Side-chain swaps in a minibinder against ribonuclease P protein component 4

The target was ribonuclease P protein component 4 from Halobacteria.

Target sequence: MDIAAERIERLHELARAAATEDDHDRARYYVRLARRVAERNRLALPRKFRRFTCDRCDAYLRPGRNARVRLQDGHVVITCDCGAHARYPYGNDDGNDEASEREDDTP

Starting binder: NEELEYYESISPEELKKEMREERERVIKELESEEEKLKQLGRMFDFYLKLKRRAKKRGEKDAEKMIKELIAEAIGEMMNYPKFDMADVEERLNQ

All structures and binding outcomes described here were predicted by computation, and none was measured.

Trial 1. K60R+I70W ranked far worse than the starting design. Both positions lay in binder helix 4, where Ile70 had rested against target Leu71 and Lys60 had made no lasting contact. The variant could not be placed reliably on the target. A bulky tryptophan crowding the surface near Leu71 was a plausible cause, although the two swaps were not separated.

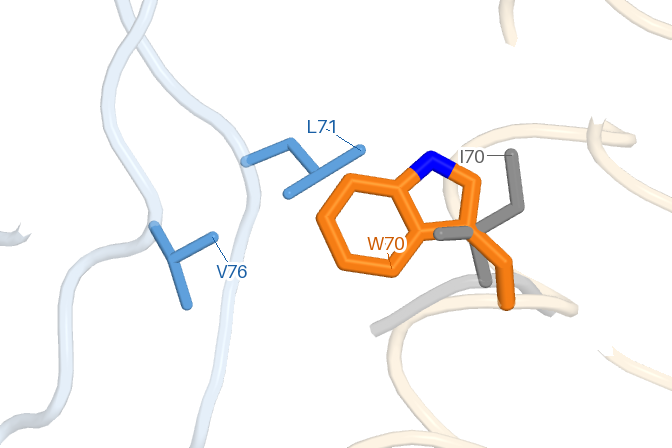
I70W near target Leu71 and Val76, with the variant laid onto the earlier pose, the old side chain in gray, the new one in orange and target residues in blue. Only one of the repeated predictions is pictured each time, with dashes for its possible hydrogen bonds; a bond that most other predictions lack is treated as absent in the text.

Trial 2. With A71T, predicted affinity fell sharply. Binder Ala71, in helix 4, had set its methyl group against target Val69 and Arg70, both on a strand. With threonine there, no dependable binding arrangement emerged. Threonine branches close to the backbone, so it probably needed more room than the gap between helix and strand allowed.

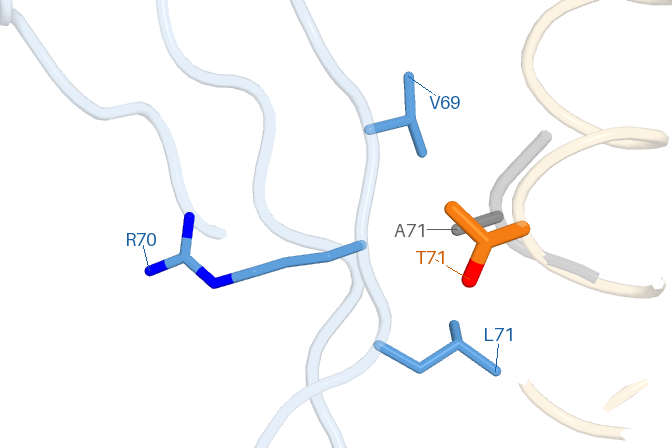
A71T beside target Val69, Arg70 and Leu71.

Trial 3. E2K+K67E left predicted binding about the same, and neither swap was kept. Binder position 2, in helix 1, had no regular partner on the target before or after. In helix 4, Glu67 lay against target Leu71 just as Lys67 had. That contact seemed to rely on the methylene groups common to both side chains, with charge mattering little.

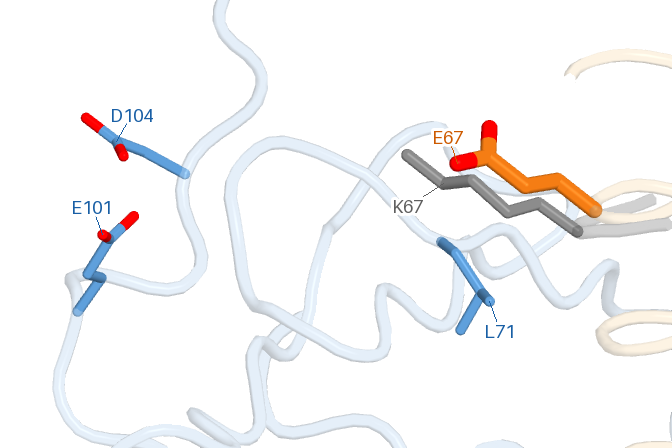
K67E with target Leu71, Glu101 and Asp104.

Trial 4. M78L+D84Y gave a poorer predicted binder than the start. Met78 of binder helix 4 had nestled among target Phe52, Pro63 and Ile78, while Asp84, in the following loop, had leaned on target Lys48. The variant's placement was uncertain. Branched leucine may have fitted the hydrophobic patch less well than flexible methionine, but the large tyrosine could equally have been responsible.

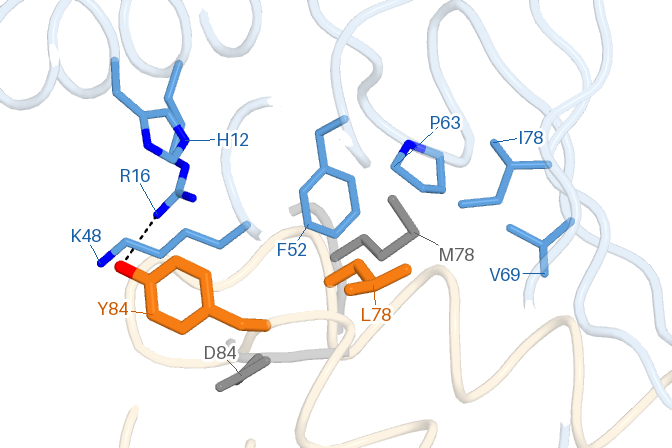
M78L+D84Y among target residues including Lys48, Phe52, Pro63 and Ile78.

Trial 5. M78S+L92F was computed to be strongly unfavorable. Serine replaced the binder methionine that had reached target Phe52, Pro63 and Ile78, and phenylalanine replaced the helix 5 leucine that had met target Tyr90. No trustworthy complex resulted. A short polar serine would be expected to leave the hydrophobic patch unfilled, though the effect of binder Phe92 remained unknown.

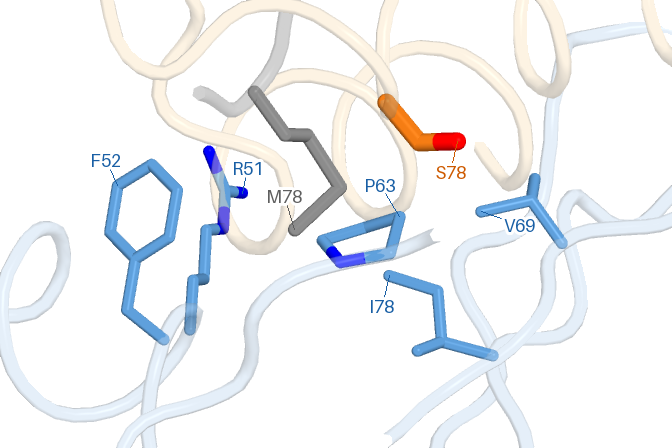
M78S overlaid on the earlier pose, near target Phe52, Pro63 and Ile78.

Trial 6. After G75I+M78D, predicted binding was much weaker. Gly75 of binder helix 4 had only grazed target Pro63 and Val69, a turn away from binder Met78, and the variant had no well-defined position on the target. Either swap could have explained this. Isoleucine added bulk where there had been no side chain, and aspartate brought a charge to a nonpolar site, where shedding its water would be costly.

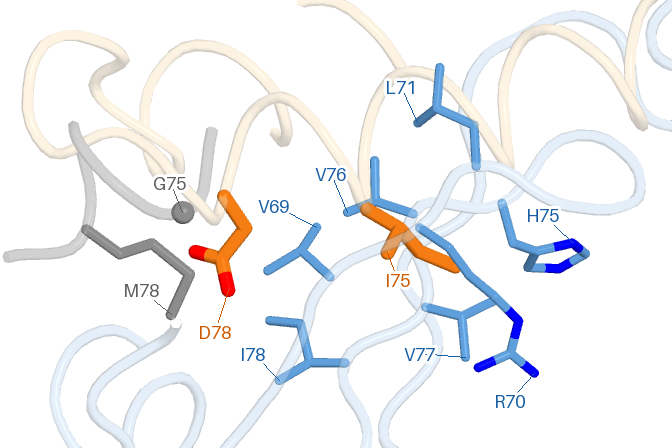
G75I+M78D superimposed on the earlier pose, with target residues including Val69, Val76 and Ile78.

Trial 7. A71Y+N79I produced a far poorer predicted binder. Asn79, in binder helix 4, had lain against target Arg62 and hydrogen-bonded to it, a bond that an isoleucine side chain cannot make. Tyrosine put a large ring where binder Ala71 had met target Val69 and Arg70. Crowding and the missing polar group were both possible causes, but the modelled complex was too uncertain to show either.

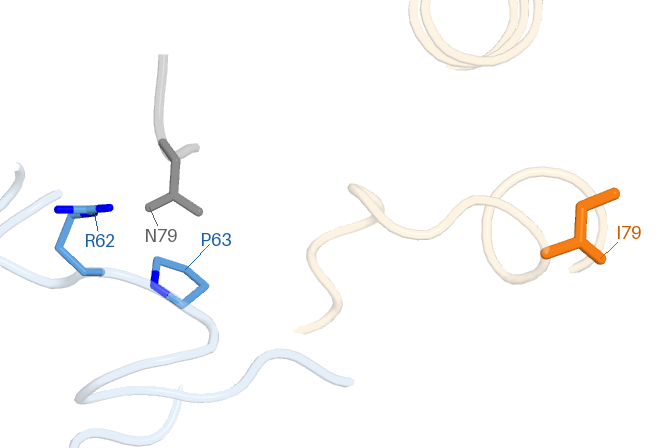
N79I laid onto the earlier pose, next to target Arg62 and Pro63.

Trial 8. A71V ranked far worse than the starting design. The fit of binder Ala71 against target Val69 and Arg70 gave way to an unreliable placement. Valine is shaped like threonine but lacks the hydroxyl, so polarity alone was unlikely to explain trial 2. Extra bulk was the simpler reading, perhaps compounded by the low helix preference of both residues.

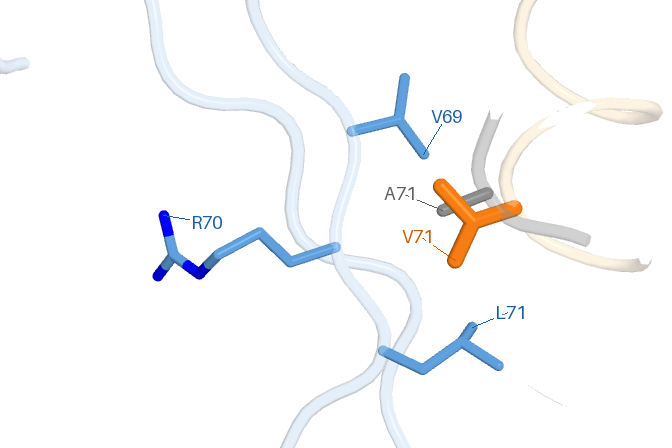
A71V alongside target Val69, Arg70 and Leu71.

Trial 9. For A71V+N79S, predicted affinity fell steeply. Valine again replaced the binder alanine facing target Val69 and Arg70, while serine shortened the side chain that had bonded to target Arg62. No convincing docked structure was found. Valine alone had already caused a large loss, so this showed only that serine did not rescue it.

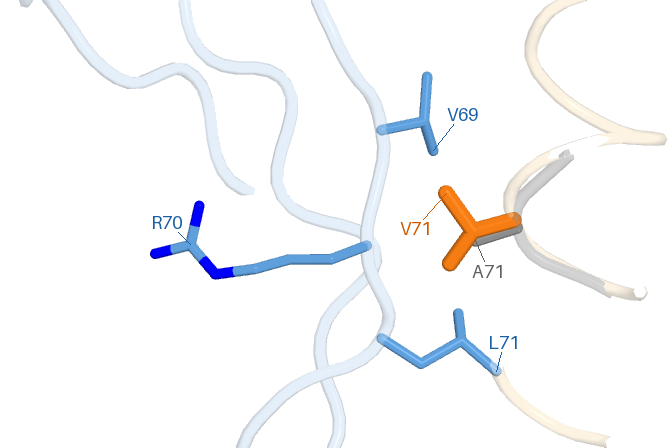
A71V set onto the earlier pose, with target Val69, Arg70 and Leu71.

Trial 10. K67I+A71K made predicted binding far weaker, and the starting sequence remained the best design so far. These binder positions sat a turn apart in helix 4, with Lys67 against target Leu71 and Ala71 against target Val69 and Arg70. The new contacts could not be assigned with confidence. Lysine at binder position 71 was probably too large, and its charge may also have been repelled by target Arg70. The isoleucine's contribution was not isolated.

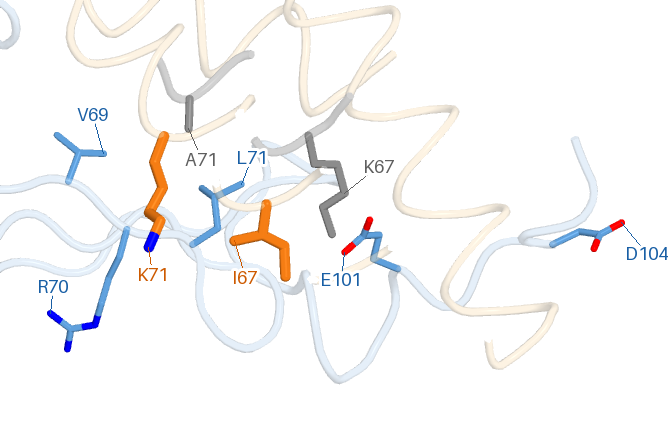
K67I+A71K near target Val69, Arg70, Leu71, Glu101 and Asp104.

Trial 11. I70A+E89L ranked far better and became the best design so far. Glu89, in binder helix 5, had formed a salt bridge with target Arg51, whereas Leu89 settled against target Val76, Tyr88 and Tyr90. In helix 4, Ala70 only brushed target Leu71, on which Ile70 had rested. Elsewhere, binder Met85 gained contact with target Val76 and binder Leu92 with target Leu71, while binder Asp84 lost its contact with target Lys48. Burying leucine against a nonpolar, aromatic surface probably outweighed the salt bridge, though the smaller Ala70 may also have helped helix 5 settle.

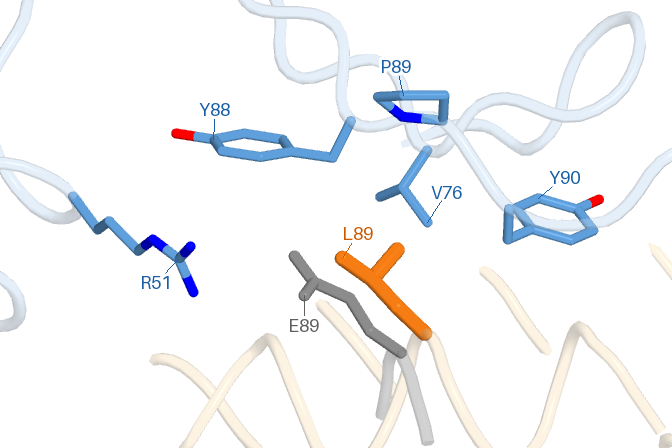
E89L with target Arg51, Val76, Tyr88, Pro89 and Tyr90.

Trial 12. When K17R+N79H was added, predicted affinity rose, and both swaps were carried forward. Binder position 17, in helix 2, made no persistent target contact as either residue. In the preceding design, binder Asn79 had touched and hydrogen-bonded to target Arg62, and its backbone had bonded to target Arg16. His79 still lay against Arg62, bonded through its backbone to both arginines, and added a hydrogen bond to the backbone of target Pro63. This fit with the target loop was the likelier source of the gain, although histidine was not tested alone.

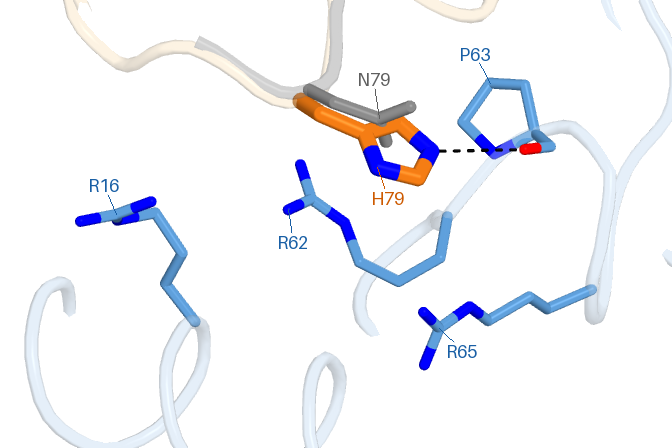
N79H beside target Arg16, Arg62, Pro63 and Arg65.

Trial 13. A86D was computed to be favorable and joined the best design so far. Ala86, in binder helix 5, had lacked a consistent partner on the target. Asp86 formed salt bridges with Arg47 and Arg51 on a target helix, and the binder shifted its position. The gain was consistent with charge pairing, which gave Arg51 an acidic partner again after the removal of binder Glu89.

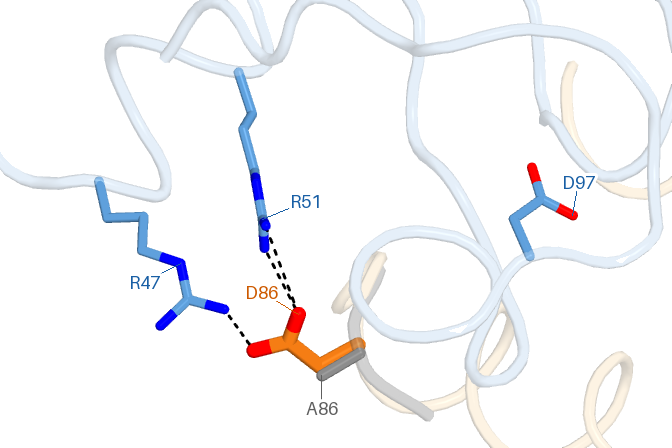
A86D near target Arg47, Arg51 and Asp97.

Trial 14. A71L+L92A was a far poorer predicted binder than the best design so far. Leucine enlarged the small binder residue facing target Val69 and Arg70, and alanine trimmed the one that had spanned target Leu71 and Tyr90. The prediction no longer settled on a credible complex. Crowding at binder position 71 fitted all the earlier swaps there, but the loss of hydrophobic contact from Leu92 could have added to the damage.

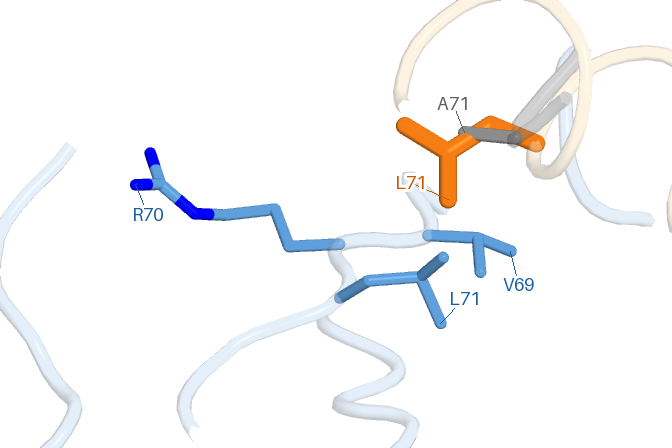
A71L next to target Val69, Arg70 and Leu71.

Trial 15. With L89D, predicted binding was much weaker, and the swap was dropped. Binder Leu89 had covered target Val76, Tyr88 and Tyr90. Asp89 instead touched target Tyr90 and Gly91, with the binder in a different pose. This single swap supported the inference from trial 11 that the site preferred a hydrophobic side chain to an acidic one.

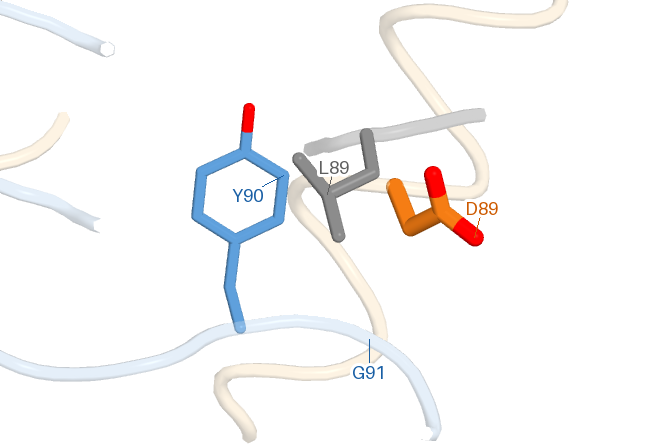
L89D with target Tyr90 and Gly91, the old binder laid onto the new pose.

Trial 16. D86W ranked worse than the best design so far and was not kept. Binder Asp86 had made salt bridges with target Arg47 and Arg51, while Trp86 made only glancing contact with them. Tryptophan can stack against arginine, but here it apparently offered no substitute for a negative charge, in keeping with aspartate's earlier advantage over alanine.

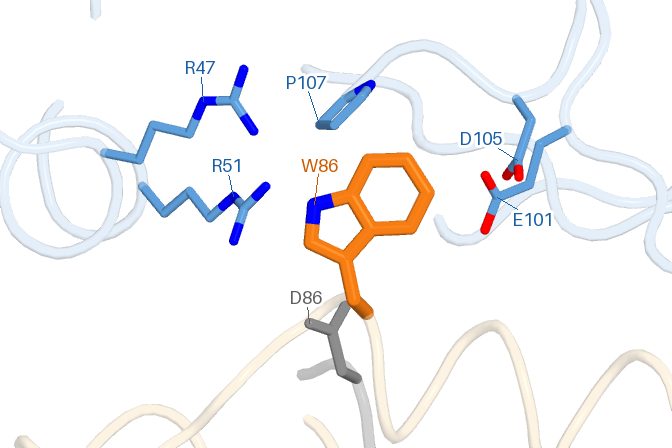
D86W among target residues including Arg47 and Arg51.

The best design overall came from trial 13 and carried K17R+I70A+N79H+A86D+E89L. It ranked far better than the start, and its interface was predicted with confidence.

Final binder: NEELEYYESISPEELKREMREERERVIKELESEEEKLKQLGRMFDFYLKLKRRAKKRGEKDAEKMIKELAAEAIGEMMHYPKFDMDDVLERLNQ

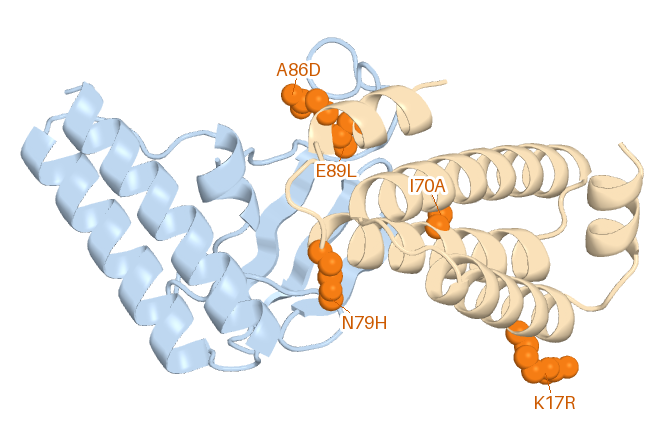
The whole final complex, with the target in pale blue, the binder in pale orange and the side chains that differ from the start as orange spheres.

The predictions favored an interface carried by binder helices 4 and 5 and the loop between them. In helix 4, they favored a small alanine at position 71 against target Val69 and Arg70, and methionine at 78 among target Phe52, Pro63 and Ile78, although Met78 was only ever replaced alongside another swap. Histidine at 79, able to hydrogen-bond, appeared to suit the target loop at Arg62 and Pro63. Binder position 67 tolerated either charge.

In helix 5, the predictions favored an acid at position 86 for target Arg47 and Arg51, and a hydrophobic leucine at 89 for target Val76, Tyr88 and Tyr90, flanked by binder Met85 and Leu92. Binder Ile74, Pro81, Phe83 and Asn93 also contacted the target but were never varied. The clearest things to avoid were a larger side chain at binder position 71, an acid at 89 and loss of the acid at 86. Paired swaps also argued, less directly, against a very bulky residue at 70 and a short polar or charged one at 78.